User: What is the target, and where does the binder sit on it? These are the starting sequences.

Target: MATDPFAVVAEPQRRRILEQLRGGHATVGELVDRLALPQPTVSKHLKVLRDSGFVTCEVAAQKRVYRLAPGPFEQLDSWLLPYLRLWNHHLDALGHHLARKDATS

Starting binder: MNISEETIDRIIREILILAKNGDEEGLERLIEEAVALLESEGQREVLKELIERMYEDFKALFAAW

Here is the predicted structure of the unmutated complex.
């Protein structure tokens, strides 16, 4: 019954929180300010992220500080890799195709 | 549950055709068919978003040239 990391990242607001934490740790207040989201919303998402293993929480100077944890990202990366590889392949192929047509005109 | 690379490649080629033609209805049908291959609702949502992003990227490339 592990939390599904794909369901966790499917939520756009959770992705925004994760993006902020990629740059370093943050408190709830910092995330609220940066994302312009209500504190109850941010706190709810952080609970989901913590329970799923995407973030860890530590109390420092009476504030809760959140940071990324790597585990679920490894699973997501493995699943995403063939999609991203083939996407880039087709982008490159289309770019070359269009450049050839332009060059012959 | 993973889709084969061969099937992923076929899906992306279909997205290219749809983007060239600006076929939004075809895109919606492709999304429905592609996500039906996956059992996880989370994976379905991620794949839907990937397909939409690929479509917009390809469409923008066609418009730029």
């Amino acid at each position: 019954m592990a939390t599904d990391p794909f369901a966790v990242v499917a939520e756009p607001q959770r992705r925004r929180i994760l993006e902020q934490l990629r740059g370093g740790h943050a408190t709830v207040g910092e995330l609220v300010d940066r994302l312009a989201l209500p504190q109850p919303t941010v706190s709810k998402h952080l609970k989901v992220l913590r329970d799923s293993g995407f973030v860890t929480c530590e109390v420092a100077a009476q504030k809760r500080v959140y940071r990324l944890a790597p585990g679920p990202f490894e699973q997501l990366d493995s699943w995403l890799l063939p999609y991203l590889r083939l996407w880039n392949h087709h982008l490159d192929a289309l770019g070359h195709h269009l450049a050839r047509k332009d060059a012959t005109s | 549950m993973n889709i084969s690379e061969e099937t992923i490649d076929r899906i992306i080629r279909e997205i290219l055709i749809l983007a060239k033609n600006g076929d939004e209805e075809g895109l919606e049908r492709l999304i429905e068919e592609a996500v039906a291959l996956l059992e996880s609702e989370g994976q379905r949502e991620v794949l839907k978003e990937l397909i939409e992003r690929m479509y917009e990227d390809f469409k923008a490339l066609f418009a730029a040239w």

Reply: The target is a bacterial protein containing an ArsR-type helix-turn-helix domain. Its site is mostly helical, combining an N-terminal patch around Phe6, Ala10 and Arg15 with a long stretch from Trp79 to Asp102, rich in aromatic residues and leucines. The 65-residue minibinder meets it mainly with its first and third helices. All structures and binding outcomes discussed here come from computational prediction, not measurement.

User: How does the mutant p.Glu5Asp/p.Met54Val/p.Phe58Gly fare?

Reply: It scores far below the starting design. Originally, Glu5 in the binder's first helix rests on target Pro82 and forms a salt bridge with Arg85. In the third helix, Met54 and Phe58 meet target Trp87, with Phe58 also reaching His90 and Leu91. The mutant has no reliable placement on the target. Every change shrinks a side chain, and glycine can destabilize a helix, but their effects cannot be separated.

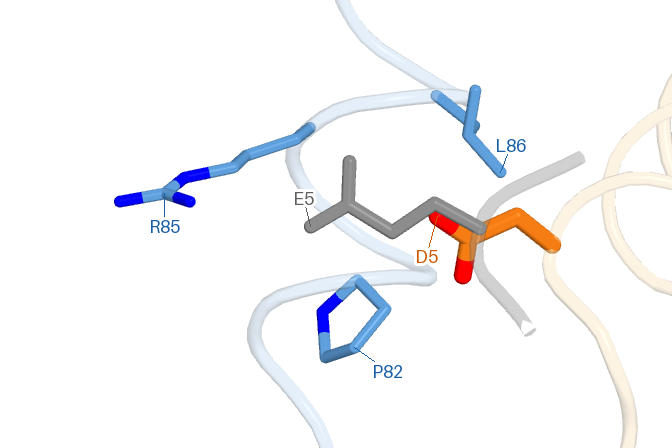
Binder change p.Glu5Asp, with the old side chain gray, the new one orange, and target Pro82, Arg85 and Leu86 blue. These views use one predicted model apiece and draw its polar contacts as dashes; some don't hold up in repeat predictions, and the text doesn't count them.

User: What about p.Trp65Leu?

Reply: That is a large predicted loss. Trp65, at the binder's C-terminus, lies against target Leu98, Ala99 and Asp102. With leucine the arrangement of the complex becomes uncertain, perhaps because it offers neither the broad ring surface nor a polar interaction in exchange.

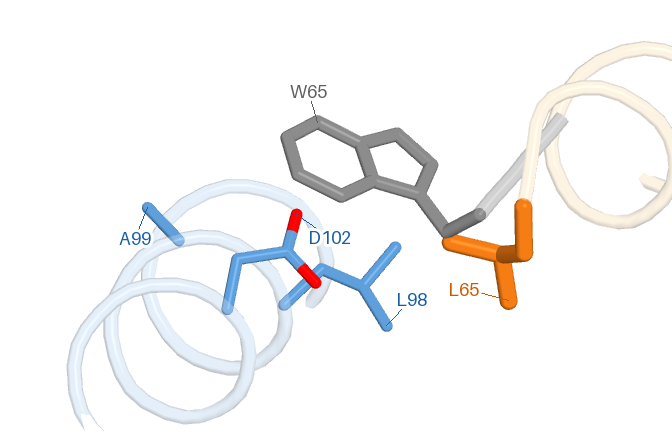
Binder change p.Trp65Leu beside target Leu98, Ala99 and Asp102.

User: And p.Glu5Trp/p.Gly42Trp/p.Asp57Phe?

Reply: The modelled interface deteriorates sharply. Replacing binder Glu5 removes the charge that pairs with target Arg85. In the binder's third helix, Gly42 originally grazes target Asp4, Phe6 and Ala7, while Asp57 lies against target Trp87. The large rings may crowd the interface, but without a dependable structure or separate changes, none can be singled out.

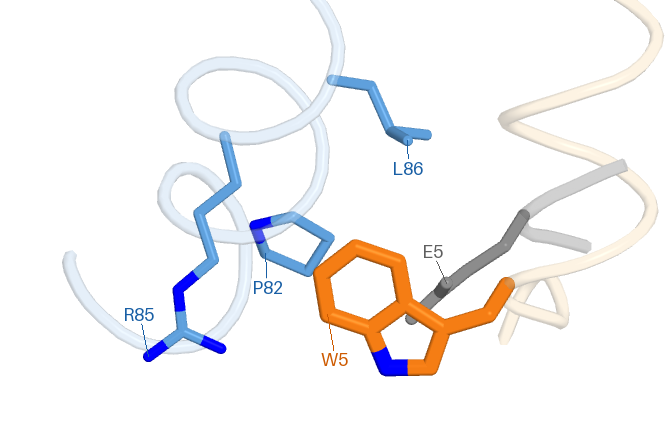
Binder change p.Glu5Trp beside target Pro82, Arg85 and Leu86.

User: What does p.Arg53His do?

Reply: It is predicted to be deleterious. Arg53, in the binder's third helix, leans on target Trp87. A short, rigid histidine may fit that ring less well than a flexible chain, though the mutant's own contacts are too uncertain to check.

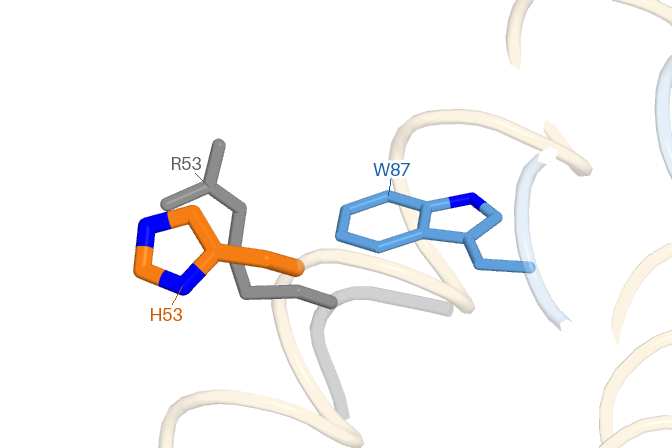
Binder change p.Arg53His beside target Trp87.

User: How does p.Asp9Glu/p.Glu39Pro/p.Asp57Val compare?

Reply: It scores far below the start, with no convincing binding arrangement. Before the changes, Asp9 in the binder's first helix hydrogen-bonds to target His90, Asp57 touches target Trp87, and the binder's loop residue Glu39 has no lasting contact. A displaced carboxylate, a constrained loop or valine's poor fit to helices could each contribute.

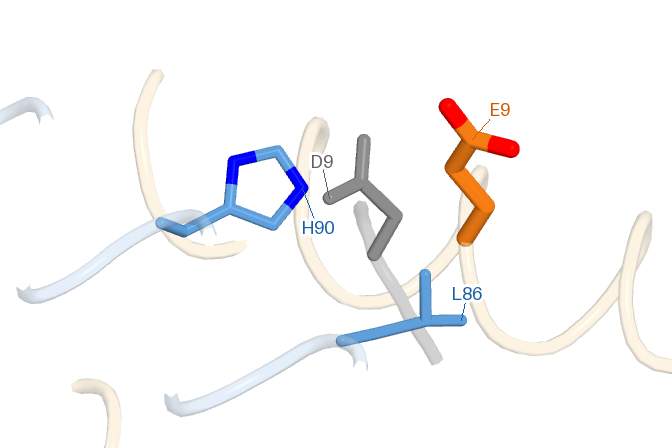
Binder change p.Asp9Glu beside target Leu86 and His90.

User: What happens with p.Asp9Met alone?

Reply: The predicted loss is large, and the binder's position is unresolved. Methionine cannot reproduce the carboxylate's hydrogen bond to target His90, which suggests that this spot needs a polar partner for the histidine.

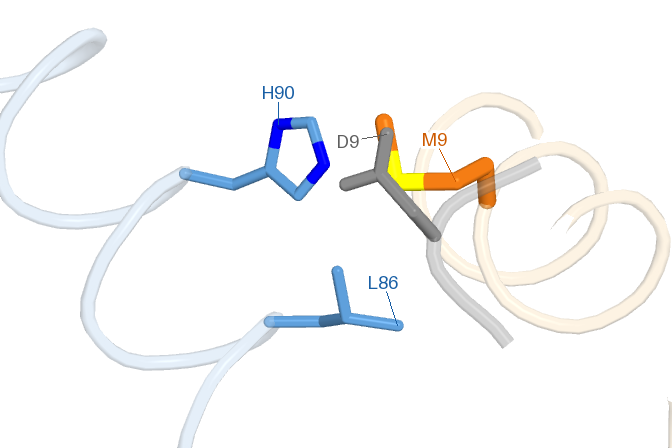
Binder change p.Asp9Met beside target Leu86 and His90.

User: What about p.Gly42Glu?

Reply: It is predicted to be strongly deleterious. Binder Gly42 only skims target Asp4, Phe6 and Ala7, yet glutamate leaves no trustworthy complex. There may be little room for a side chain, and repulsion from Asp4 could add to the cost.

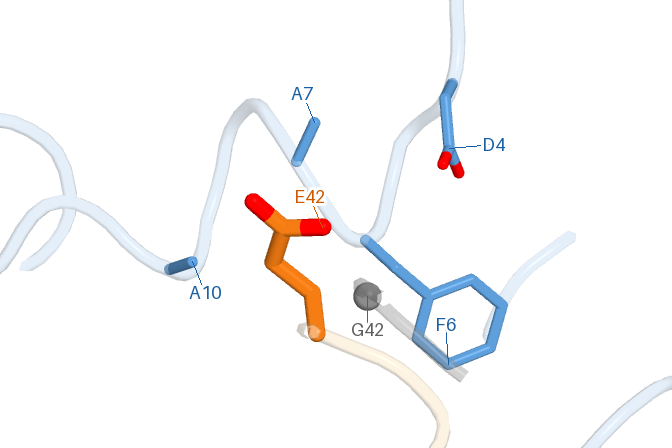
Binder change p.Gly42Glu beside target Asp4, Phe6, Ala7 and Ala10.

User: And p.Glu49Ile?

Reply: The modelled interface improves, making this the best design so far. Glu49, in the binder's third helix, forms a salt bridge with target Arg15, whereas isoleucine settles against target Ala10. Binder Leu50 also gains contact with target Leu80, while binder Phe58 loses target Trp87. Nonpolar packing seems worth more here than the charge pair, possibly because water competes for charged groups.

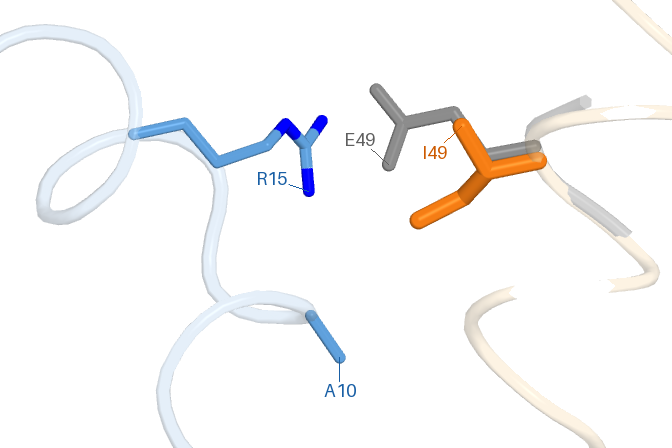
Binder change p.Glu49Ile beside target Ala10 and Arg15.

User: With Ile49 kept, what does p.Gly42Arg do?

Reply: It scores far below the best design so far. Glycine's light contact with target Asp4, Phe6 and Ala7 gives way to an uncertain placement, even though arginine could in principle pair with Asp4. Since both charges fare badly, limited space or a backbone preference for glycine is the likelier explanation.

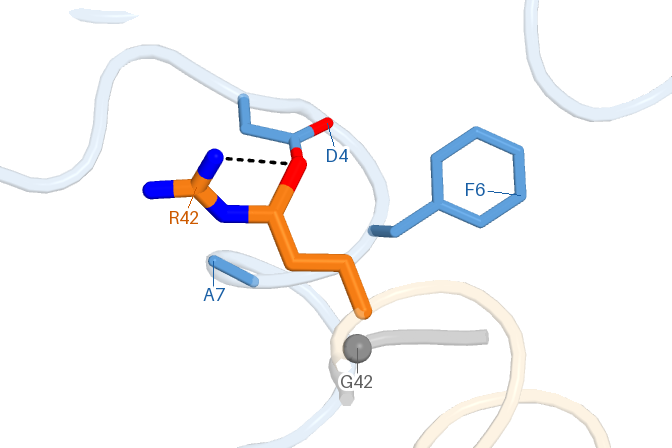
Binder change p.Gly42Arg beside target Asp4, Phe6 and Ala7.

User: How does p.Glu5Met fare?

Reply: It brings a predicted loss. Methionine keeps the contact with target Pro82 and adds Leu86, but gives up the salt bridge to Arg85. Here, unlike at binder position 49, extra nonpolar contact apparently does not repay the lost charge pair.

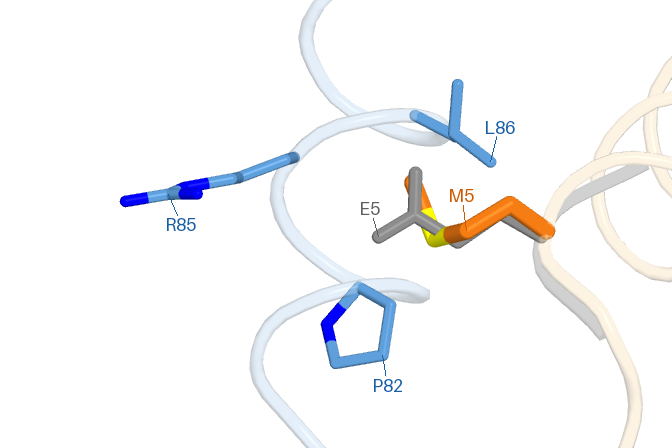
Binder change p.Glu5Met beside target Pro82, Arg85 and Leu86.

User: What about p.Ile8Leu?

Reply: The modelled interface deteriorates severely. Ile8, in the binder's first helix, nestles among target Pro82, Tyr83 and Leu86, while the leucine mutant cannot be placed reliably. The two side chains have the same size but branch differently, so shape probably matters as well as hydrophobicity.

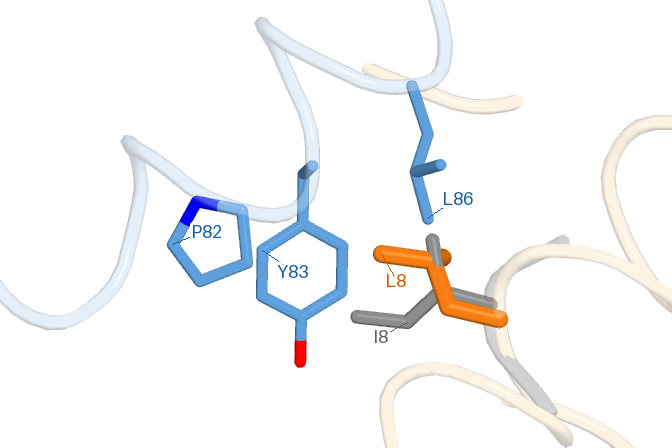
Binder change p.Ile8Leu beside target Pro82, Tyr83 and Leu86.

User: What happens with p.Met1Ser?

Reply: This change is predicted to be beneficial and is carried forward with Ile49. Met1, at the binder's N-terminus, has no persistent target contact, and serine only brushes target Trp79. So faint a contact does not explain the gain.

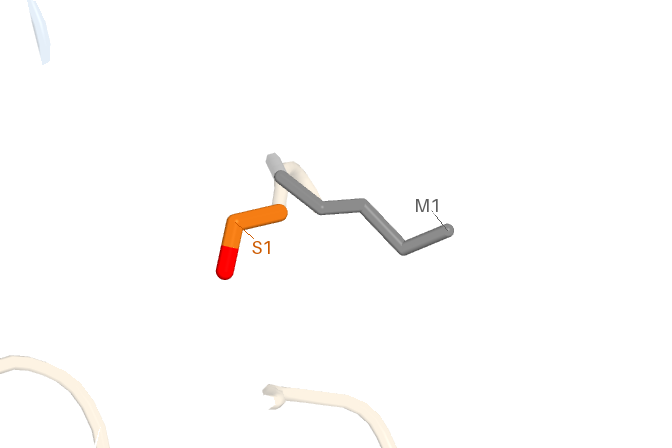
Binder change p.Met1Ser, with no target residue near enough to be drawn.

User: How does p.Ile3Leu/p.Arg53Glu/p.Trp65Arg compare?

Reply: It scores above the best design so far, and all three changes are kept. In the preceding design, binder Arg53 sits near the like charge of target Arg15. Glutamate removes that pairing while still touching target Trp87. Binder Arg65 exchanges tryptophan's packing for a salt bridge with target Asp102, and Leu3 in the N-terminal loop grazes target Tyr83, as isoleucine does.

Nearby, binder Ser1 gains a backbone hydrogen bond to target Trp79, and binder Asn2 rests on Trp79 and hydrogen-bonds to its backbone. Better charge matching and a more settled N-terminus are both plausible causes, but no single change can take the credit.

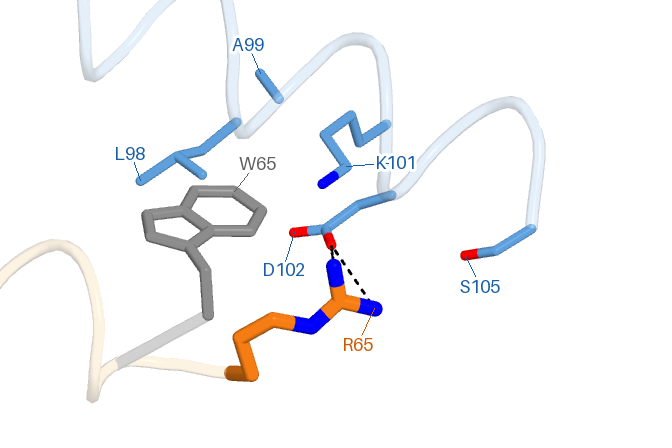
Binder change p.Trp65Arg beside target Leu98, Ala99, Lys101, Asp102 and Ser105.

User: And p.Leu16Ile?

Reply: It is predicted to be neutral, so Leu16 stays. Either side chain, projecting from the binder's first helix, lies against target His90. This position appears more tolerant of altered branching than position 8.

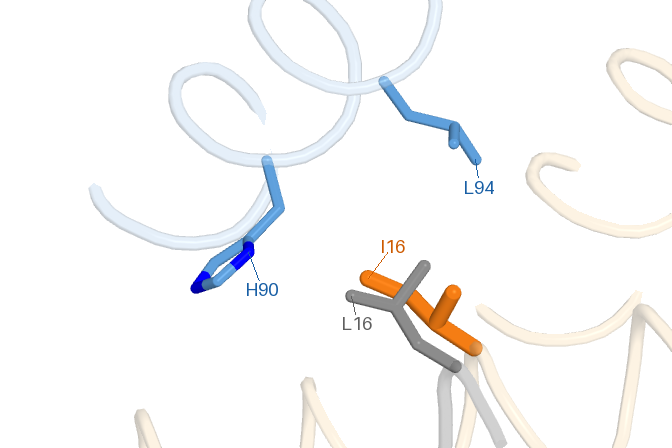
Binder change p.Leu16Ile beside target His90 and Leu94.

User: What does p.Leu38Trp do?

Reply: The mutant scores below the best design so far. Leu38, in a binder loop, hardly reaches target Trp79, and tryptophan makes fuller contact. However, binder Ser1 loses its hydrogen bond to Trp79, and binder Leu16 loses contact with target His90. The added bulk may shift the binder at the expense of existing interactions.

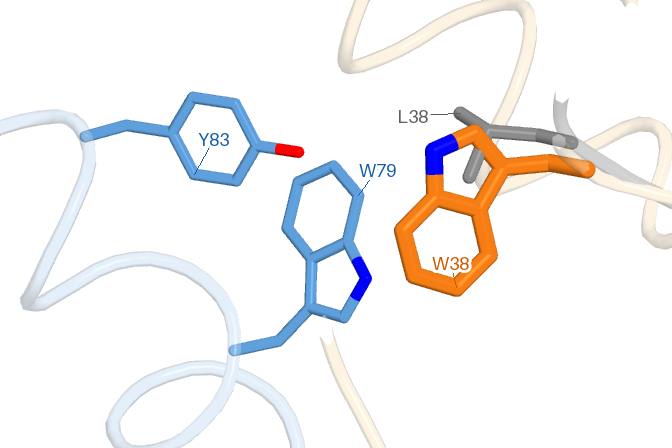
Binder change p.Leu38Trp beside target Trp79 and Tyr83.

User: How about p.Leu16Phe?

Reply: A large predicted loss follows. The ring meets target Leu94 instead of His90, while binder Glu53 loses its packing against target Trp87 and binder Asp57 loses its hydrogen bond to the same residue. A larger side chain on the first helix seems to disturb how the third helix sits.

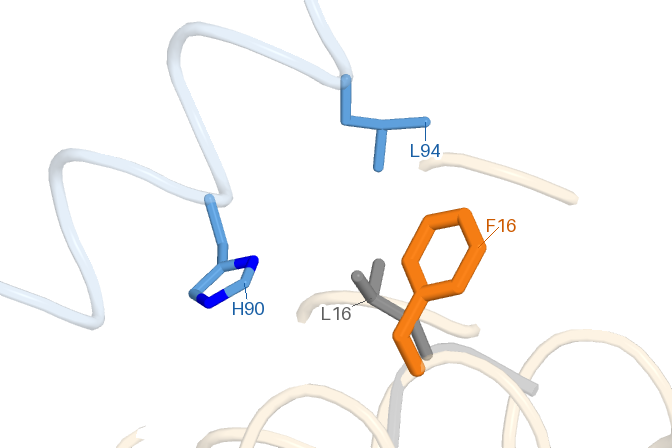
Binder change p.Leu16Phe beside target His90 and Leu94.

User: And p.Ser1Leu?

Reply: The modelled interface deteriorates, so Ser1 stays. Its backbone hydrogen bond to target Trp79 is replaced by a glancing touch. Leucine has the same backbone groups, so the effect is probably indirect. With methionine also scoring below serine, a small polar residue may suit this terminus better than a bulky nonpolar one.

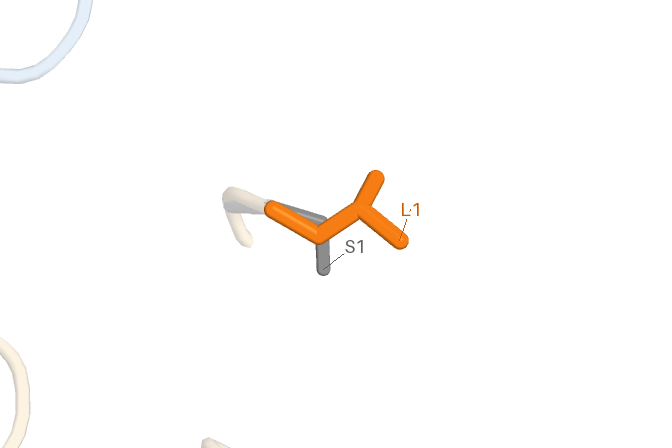
Binder change p.Ser1Leu, with no target residue near enough to be drawn.

User: Which design is best overall?

Reply: The one carrying p.Met1Ser/p.Ile3Leu/p.Glu49Ile/p.Arg53Glu/p.Trp65Arg. It scores far above the start, and its interface is predicted with confidence.

Its sequence is: SNLSEETIDRIIREILILAKNGDEEGLERLIEEAVALLESEGQREVLKILIEEMYEDFKALFAAR

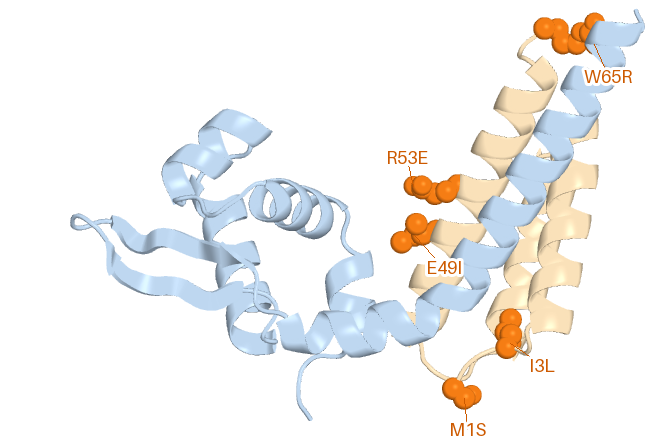
The whole final complex, with the target pale blue, the binder pale orange, and side chains that differ from the start as orange spheres.

User: What does this target want from a binder?

Reply: The predictions favor closely fitted nonpolar side chains with well-placed polar partners. On the binder's first helix, that means Glu5 for target Arg85, Ile8 for target Pro82, Tyr83 and Leu86, and Asp9 for target His90, which also accepts leucine or isoleucine at binder position 16.

On the third helix, they favor glycine at 42 and nonpolar Ile49 against target Ala10. Binder Glu53, Met54 and Asp57 gather around target Trp87, and binder Phe58 covers target His90 and Leu91, though support for these choices comes from combined changes. Binder Ile12, Val46, Leu47, Leu50, Leu61 and Phe62 extend the nonpolar face but are never varied. At the ends, the preferred design has small, polar Ser1 and Asn2 by target Trp79, and Arg65, also from a combined change, paired with target Asp102.

The predictions disfavor large side chains at binder position 42, aromatic rings at 16 or 38, methionine at 5 or 9, histidine at 53, and leucine at 1, 8 or 65. An added contact has to be weighed against the interactions it displaces, including those far across the interface.